Biochemist: What is the target?

Structural biologist: An Ig-like domain-containing protein from the fish group Percomorphaceae; the sequence may be just one domain of it. The site combines a long, exposed loop with neighbouring strands and short helical turns. The binder is a 91-residue minibinder.

Biochemist: The target sequence is: MAAPGDDVILPCQLEPREDVRDKTVEWSKPDLKPDPSDRLSRVGYVHLYRDKQEVPDMKIPAYAQRTALFTDALKEGNISLKIVNVTLADTGRYRCYVPKLDCYSIVELVVGDDALRK

The starting binder is: QRERERGGTRRERERERERERREREREHARNRREFRRLMRQLREAGATREQLGYQARAFAHAIDTDEQPMIPTVLARAAELLAVVRAEAAQ

A model of the two together, with the target as the first chain:
Amino acid sequence: MAAPGDDVILPCQLEPREDVRDKTVEWSKPDLKPDPSDRLSRVGYVHLYRDKQEVPDMKIPAYAQRTALFTDALKEGNISLKIVNVTLADTGRYRCYVPKLDCYSIVELVVGDDALRK
Amino acid sequence: QRERERGGTRRERERERERERREREREHARNRREFRRLMRQLREAGATREQLGYQARAFAHAIDTDEQPMIPTVLARAAELLAVVRAEAAQ
Repeated sequence: MAAPGDDVILPCQLEPREDVRDKTVEWSKPDLKPDPSDRLSRVGYVHLYRDKQEVPDMKIPAYAQRTALFTDALKEGNISLKIVNVTLADTGRYRCYVPKLDCYSIVELVVGDDALRK
Repeated sequence: QRERERGGTRRERERERERERREREREHARNRREFRRLMRQLREAGATREQLGYQARAFAHAIDTDEQPMIPTVLARAAELLAVVRAEAAQ
């Protein structure tokens, strides 16, 4: 549903609404296959929020400085993720997860050159 | 007015929660042992400080948040890194 270069919002809203500013919030790609060229053999974290701030060290480098939560919305349990300047490589399933609440959902992003052209 | 206690039912729920906690703790202990083994092997094979540091942080995060779905992935990535490091050392 998105074109390369777009900014997108992956929706995730907790039900019931709950303040998660003091909790860990994780976005990951659960289906990410190992990349043999990745010399660190990284796991699939897209965005990690912990201790009231982003933890950028854990992210896949491709998402470095390209993701954000909506800080004002966290107190209402809105943990939607903004991804800036998407590429075809961003296509896939994403999981939003709050470990303390043990709840998650899956959001699929399709970045569309293949859908539009091919 | 004070909280009315239903001893058997409350005790049953307490016992079940404690059993579940102990099972989770045992699983974490097994995972920590496996991870330590992988880290020793990585160091012995010559993994860089950056490689070791990333794997340690990923595992610590998964354990600290009780993130069960990611623990197998973290262990798998460490094992994959070990294979890569060994292959390079064998050249």

How do they meet?

Structural biologist: Binder helices 3 and 4 lie against the target's loop from R39 to Y45, and the end of helix 3 reaches target E26, R50 and P99. All structures here are computed, and each effect on binding comes from a calculated assessment of the interface rather than an experiment. Each variant is compared with its parent, the best design up to that point.

Biochemist: What happens with Q55E, D66K and R77Q together?

Structural biologist: Predicted affinity decreases sharply. In the parent, Q55 on helix 3 hydrogen-bonds to the backbone of target L40 and S41, while R77 on helix 4 bonds to the backbone of target L32 and R42 and lies along the loop. D66 has no steady contact. Glutamate cannot donate hydrogen bonds as glutamine does, and glutamine lacks arginine's reach. Either could matter, but the variant has no reliable placement to inspect.

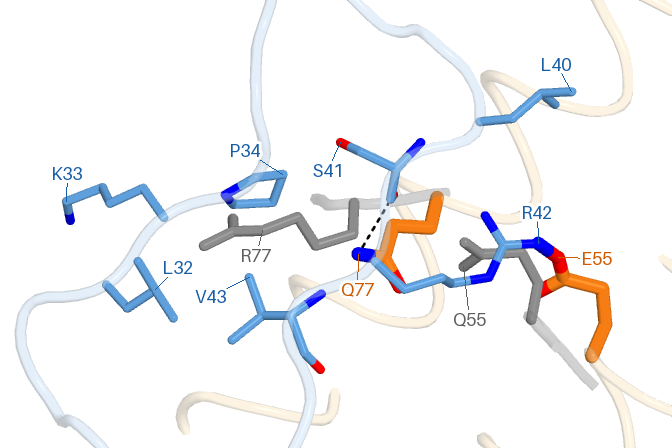
R77Q and Q55E near target L32, P34 and L40 to V43, with old side chains gray, new ones orange and target residues blue. Only one of the repeated predictions is pictured each time, with dashes for its possible hydrogen bonds; the description keeps to bonds found in a majority of the models.

Biochemist: And E88M alone?

Structural biologist: It ranks lower. E88, on helix 4, forms a salt bridge with target R39, which neutral methionine cannot do. The binding mode becomes uncertain, so I infer that this charge pair helps position the binder.

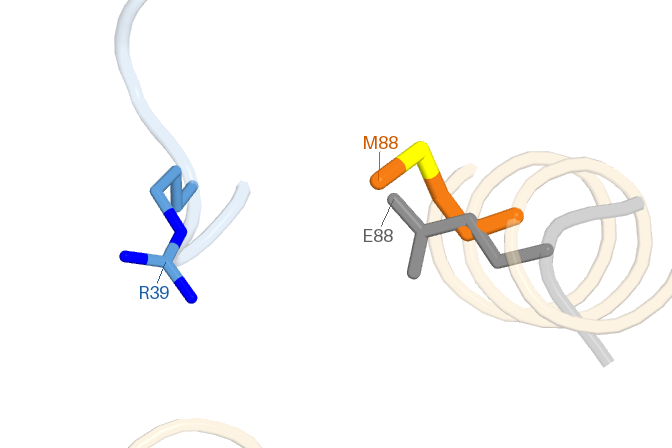
E88M beside target R39.

Biochemist: How about Q51E, Y54S and V74I?

Structural biologist: They come out far behind in the prediction, with no dependable docking. On helix 3, Q51 bonds to the backbone of target R39, and Y54 rests against target L40, R42 and M58 while bonding to the V43 backbone. On helix 4, V74 touches target V43. Serine gives up a whole aromatic ring, a plausible cost, though the mutations cannot be separated.

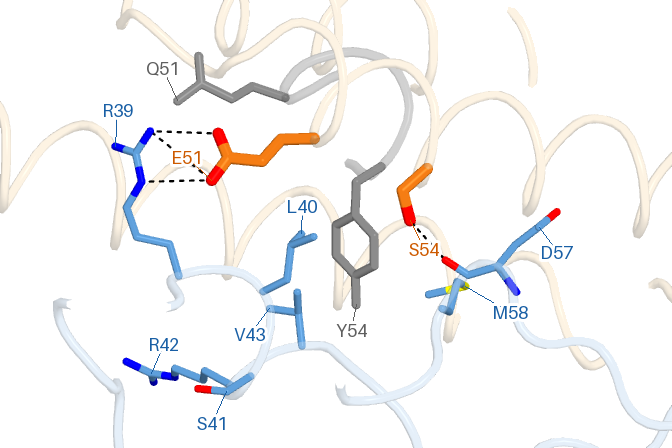
Y54S and Q51E with target R39 to V43, D57 and M58.

Biochemist: What of E50I, R57Y and H61P?

Structural biologist: That set is predicted to impair binding severely. All lie on helix 3. Binder E50 leans on target L40, R57 grazes target D57 and M58, and H61 hydrogen-bonds to target E26 and R50 while contacting Y45 and L48. Proline cannot reproduce those bonds and may distort the helix, but no trustworthy complex emerges to test that idea.

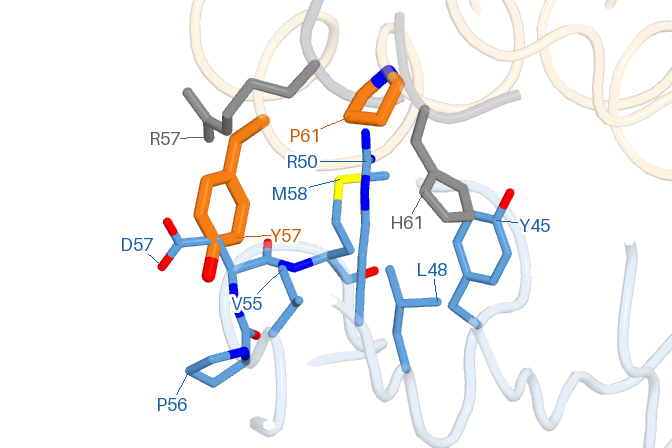
H61P and R57Y, overlaid on the parent's pose, near target Y45, L48, R50, D57 and M58.

Biochemist: What does V74A do?

Structural biologist: It is predicted to improve binding, and becomes the parent. Valine presses against target V43, whereas alanine only brushes it, so added contact is not the explanation. Perhaps the smaller side chain lets helix 4 settle more comfortably, or alanine's preference for helices helps.

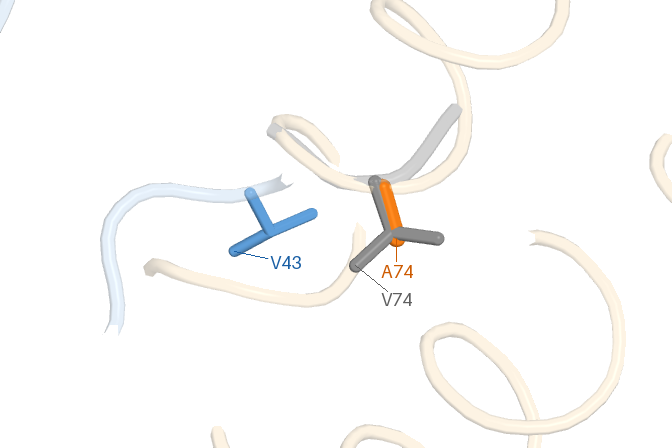
V74A beside target V43.

Biochemist: And L81Q on that background?

Structural biologist: It ranks much lower. L81, on helix 4, sits against target S41. Glutamine might seem a natural partner for serine, yet the model cannot settle on a complex. The position probably favors a nonpolar surface against the loop.

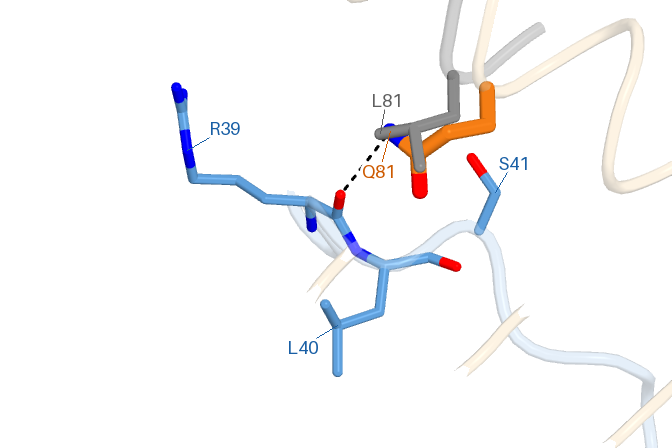
L81Q near target R39, L40 and S41.

Biochemist: What about Y54D with P69Q?

Structural biologist: Predicted affinity decreases greatly, and the binder's placement is unresolved. Aspartate puts a short, charged group where the tyrosine ring covers target L40 and M58. P69, early in helix 4, only skims target R95, although replacing it could alter the local backbone. I suspect the lost ring, without being able to isolate it.

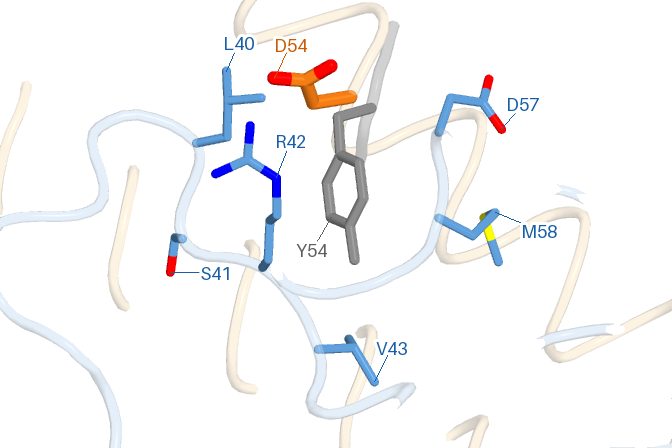
Y54D, overlaid on the parent's pose, with target L40 to V43, D57 and M58.

Biochemist: How do E67K, M70L and R77S fare?

Structural biologist: They come out far behind in the prediction. E67, in the loop between helices 3 and 4, pairs with target R95 and touches Y97, but also sits near the like charge of target E26. Lysine would exchange one possible repulsion for another. M70 lies on target V43 and Y45, and serine cannot span the loop as R77 does. With no credible complex, the cause stays open.

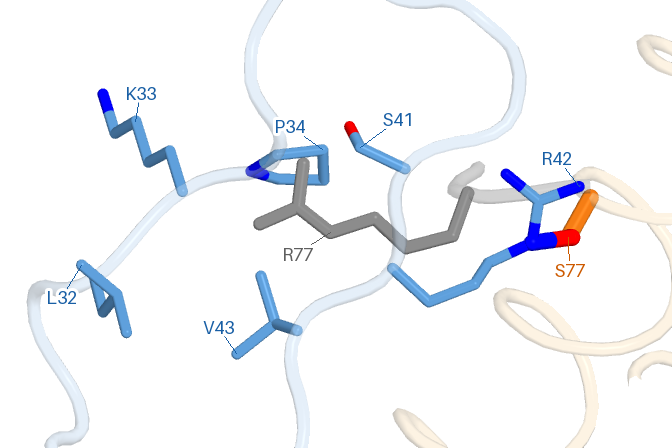
R77S near target L32 to P34 and S41 to V43.

Biochemist: And Q55R, E67L and E88L?

Structural biologist: Together they are predicted to impair binding heavily, leaving the docking in doubt. The leucines remove the acids that pair with target R95 and R39, and arginine brings extra length and charge where Q55 meets the loop backbone. Losing the R39 bridge fits the E88M result, but need not explain the whole drop.

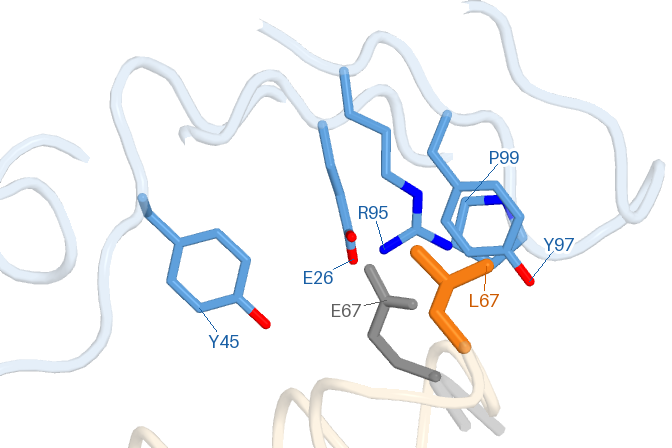
E67L, overlaid on the parent's pose, among target E26, Y45, R95, Y97 and P99.

Biochemist: What happens with Q55W and H61D?

Structural biologist: The variant ranks far lower and has no well-defined binding mode. Tryptophan replaces the slim amide that bonds to target L40 and S41 with a bulky ring. Aspartate at binder position 61 would put a negative charge near target E26 and cover less of L48 and M58. Either could be responsible.

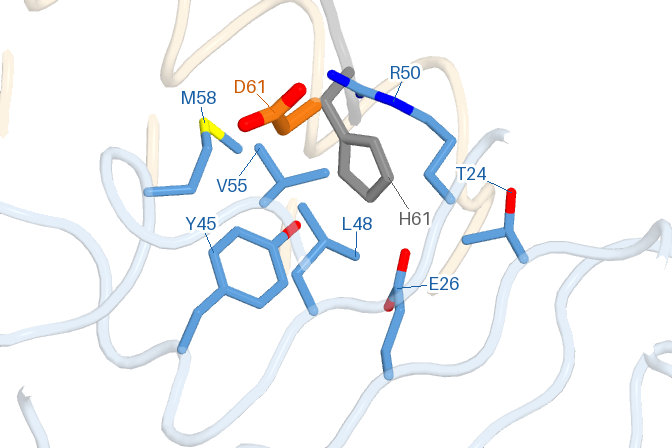
H61D, overlaid on the parent's pose, near target E26, Y45, L48, R50 and M58.

Biochemist: What about Q51Y by itself?

Structural biologist: Predicted affinity decreases steeply. Q51 hydrogen-bonds to the backbone of target R39 and rests on L40. The variant cannot be placed reliably, but a rigid ring probably cannot match the amide's geometry. Here the loss belongs to a single mutation.

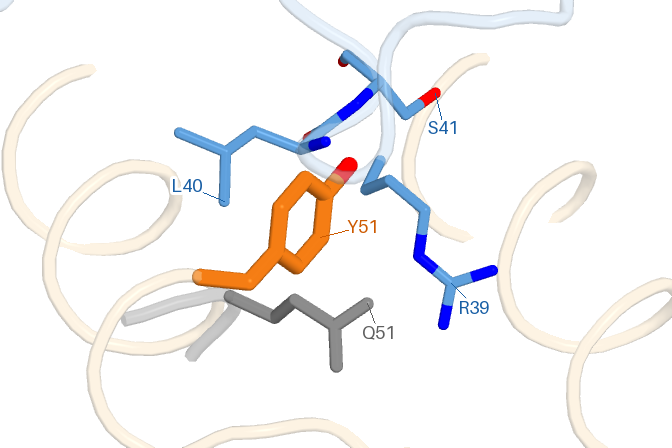
Q51Y, overlaid on the parent's pose, beside target R39, L40 and S41.

Biochemist: And E50G with A58G?

Structural biologist: They come out far behind in the prediction, without a convincing complex. Binder E50 contacts target L40, and A58 lightly touches target V43 and M58. Such modest contacts hardly explain the drop; two flexible glycines may instead destabilize helix 3.

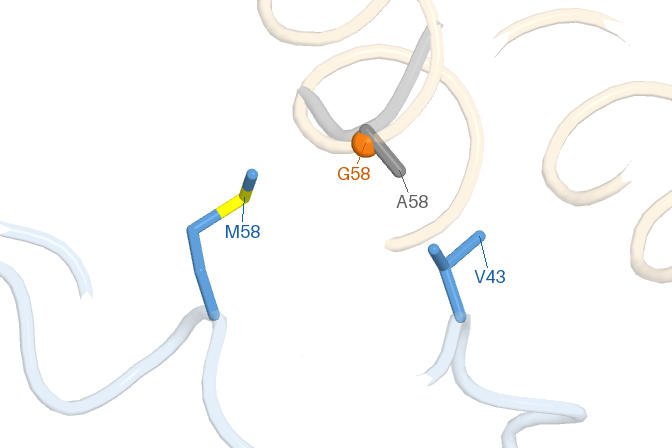
A58G, overlaid on the parent's pose, near target V43 and M58.

Biochemist: How does E67S with T73E do?

Structural biologist: The pair is predicted to improve binding greatly, and becomes the parent. S67 gives up the salt bridge to target R95 and the contact with Y97, but hydrogen-bonds to E26 and touches P99, so a likely repulsion becomes a favorable pairing. On helix 4, E73 keeps threonine's contact with target V43 and adds a bond to the G44 backbone.

The neighbours adjust too. Binder Q68 gains a backbone hydrogen bond to target Y97, T65 meets target R50, and H61 trades its contacts with target E26 and Y45 for one with V55. Neither mutation can take sole credit.

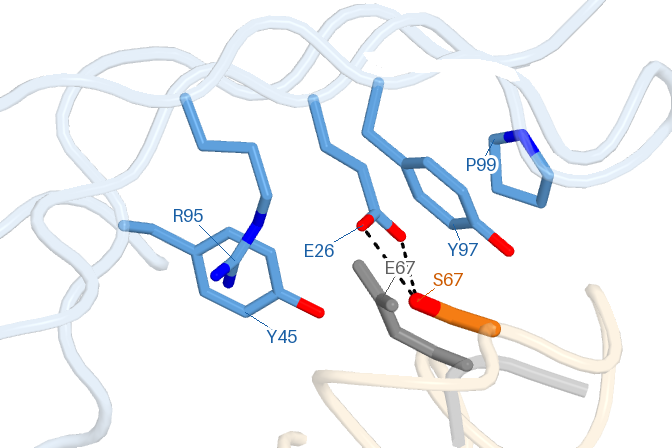
E67S among target E26, Y45, R95, Y97 and P99.

Biochemist: What about R57Y, A58M and M70W?

Structural biologist: That variant ranks much lower. In this parent, binder R57 forms a salt bridge with target D57, which tyrosine would lose. A58 and M70 both face target V43, so enlarging them together may crowd it. That is conjecture, since the variant's position on the target is uncertain.

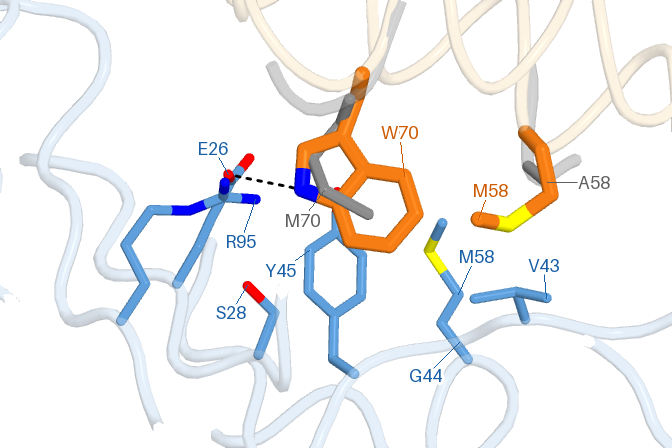
M70W and A58M near target E26, V43 to Y45, M58 and R95.

Biochemist: And A58M, H61W and T65W?

Structural biologist: Predicted affinity decreases substantially, even though the binder still docks. The methionine lies against target V43, Y45 and M58. W61 spreads onto target T24 and E26, bonding to E26 instead of R50, while W65 loses target P99. Elsewhere, Y54 leaves target M58, and the bonds from Q55 to target S41 and E73 to target G44 disappear. The added bulk seems to buy local contact at the expense of the fit along the loop.

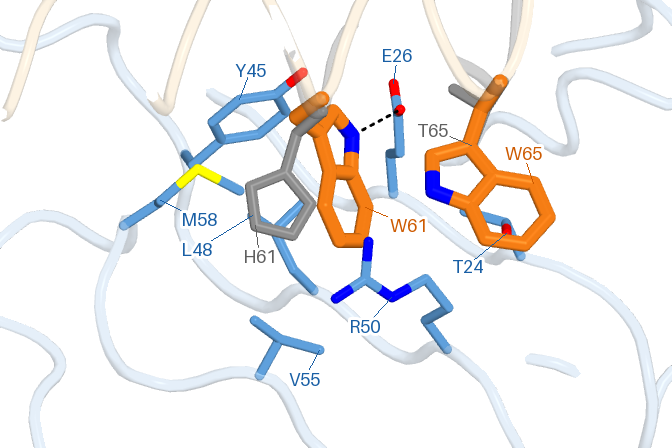
H61W and T65W near target T24, E26, L48, R50, V55 and M58.

Biochemist: What do S67F and R77T give?

Structural biologist: They are predicted to impair binding strongly, and no clear arrangement emerges. Phenylalanine cannot keep serine's hydrogen bond to target E26. Threonine could in principle keep R77's backbone bond to target S41, but is probably too short to lie along R42 and V43. Their separate costs are unknown.

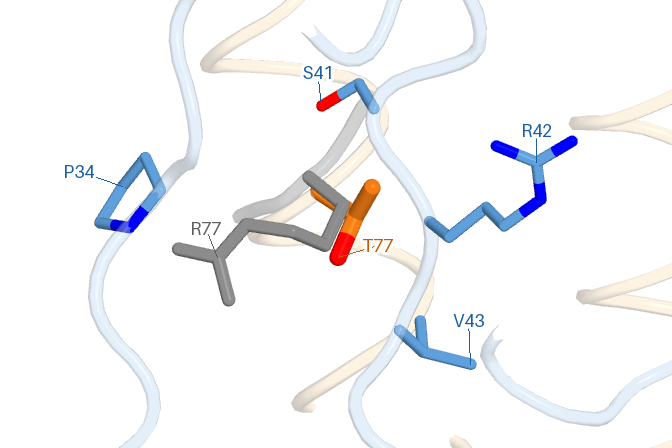
R77T, overlaid on the parent's pose, with target P34 and S41 to V43.

Biochemist: How about Y54N and E80W?

Structural biologist: The pair comes out far behind in the prediction. N54 retains only target L40, losing R42, M58 and the bond to the V43 backbone. W80, on helix 4, touches target P34 just as glutamate does. Binder H61 and R77 pick up contacts with target R50 and P34, respectively, but H61 leaves V55 and E73 loses its G44 bond. The missing tyrosine seems the likelier cause, consistent with the serine and aspartate variants.

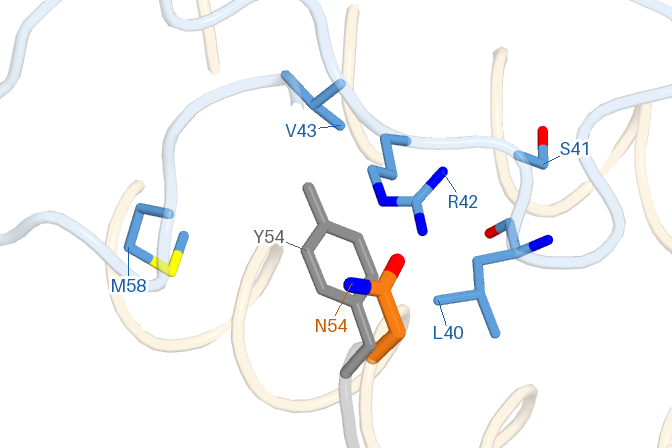
Y54N with target L40 to V43 and M58.

Biochemist: And N31Q, T65A and A76E?

Structural biologist: This variant ranks higher and becomes the parent. Position 31, on helix 2, and position 76, on helix 4, have no steady target contact before or after. A65, at the end of helix 3, keeps target T24 and P99 but releases R50, which gains a hydrogen bond to the backbone of binder H61. Alanine may make room for that bond, though the other mutations could contribute indirectly.

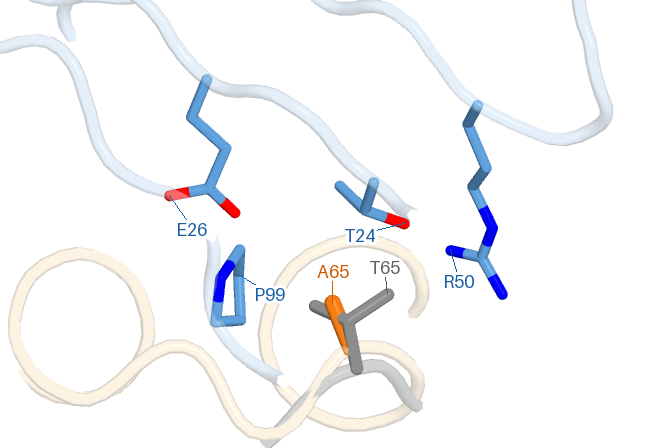
T65A near target T24, E26, R50 and P99.

Biochemist: Which design is best overall?

Structural biologist: That one, carrying N31Q, T65A, E67S, T73E, V74A and A76E. It ranks far above the start, and its interface is predicted with confidence.

Its sequence is: QRERERGGTRRERERERERERREREREHARQRREFRRLMRQLREAGATREQLGYQARAFAHAIDADSQPMIPEALERAAELLAVVRAEAAQ

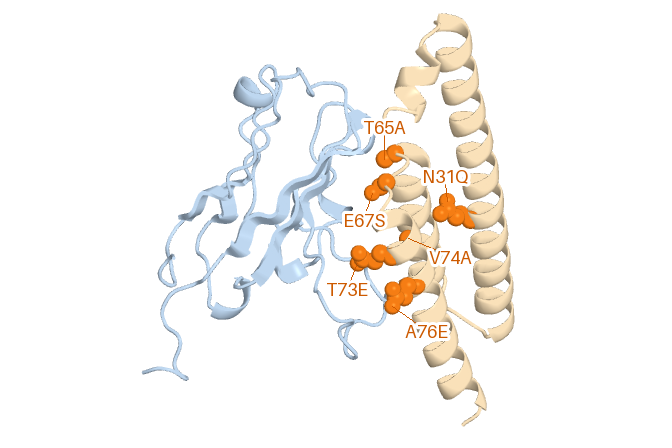
The whole final complex, with the target pale blue, the binder pale orange and side chains that differ from the start as orange spheres.

Biochemist: So what does this target want from a binder?

Structural biologist: The predictions favor a close fit to its R39 to Y45 loop, with hydrogen bonds to the backbone. On the binder, that means glutamines at 51 and 55, tyrosine at 54, glutamate at 73 and a long arginine at 77, with nonpolar M70 and L81 alongside. Around that core, binder E88, R57 and D64 complement the charges of target R39, D57 and R50. H61 bonds to target R50, and a small, polar S67 suits target E26. Alanine appears to suit binder positions 65 and 74.

Single mutations support Q51, A74, L81 and E88; the rest is inferred from combinations and contacts. The predictions argue against shrinking Y54 or R77, removing the acid at 88, putting glycine or proline into helix 3, and loading positions 58, 61, 65 and 70 with bulk just to touch more of the target.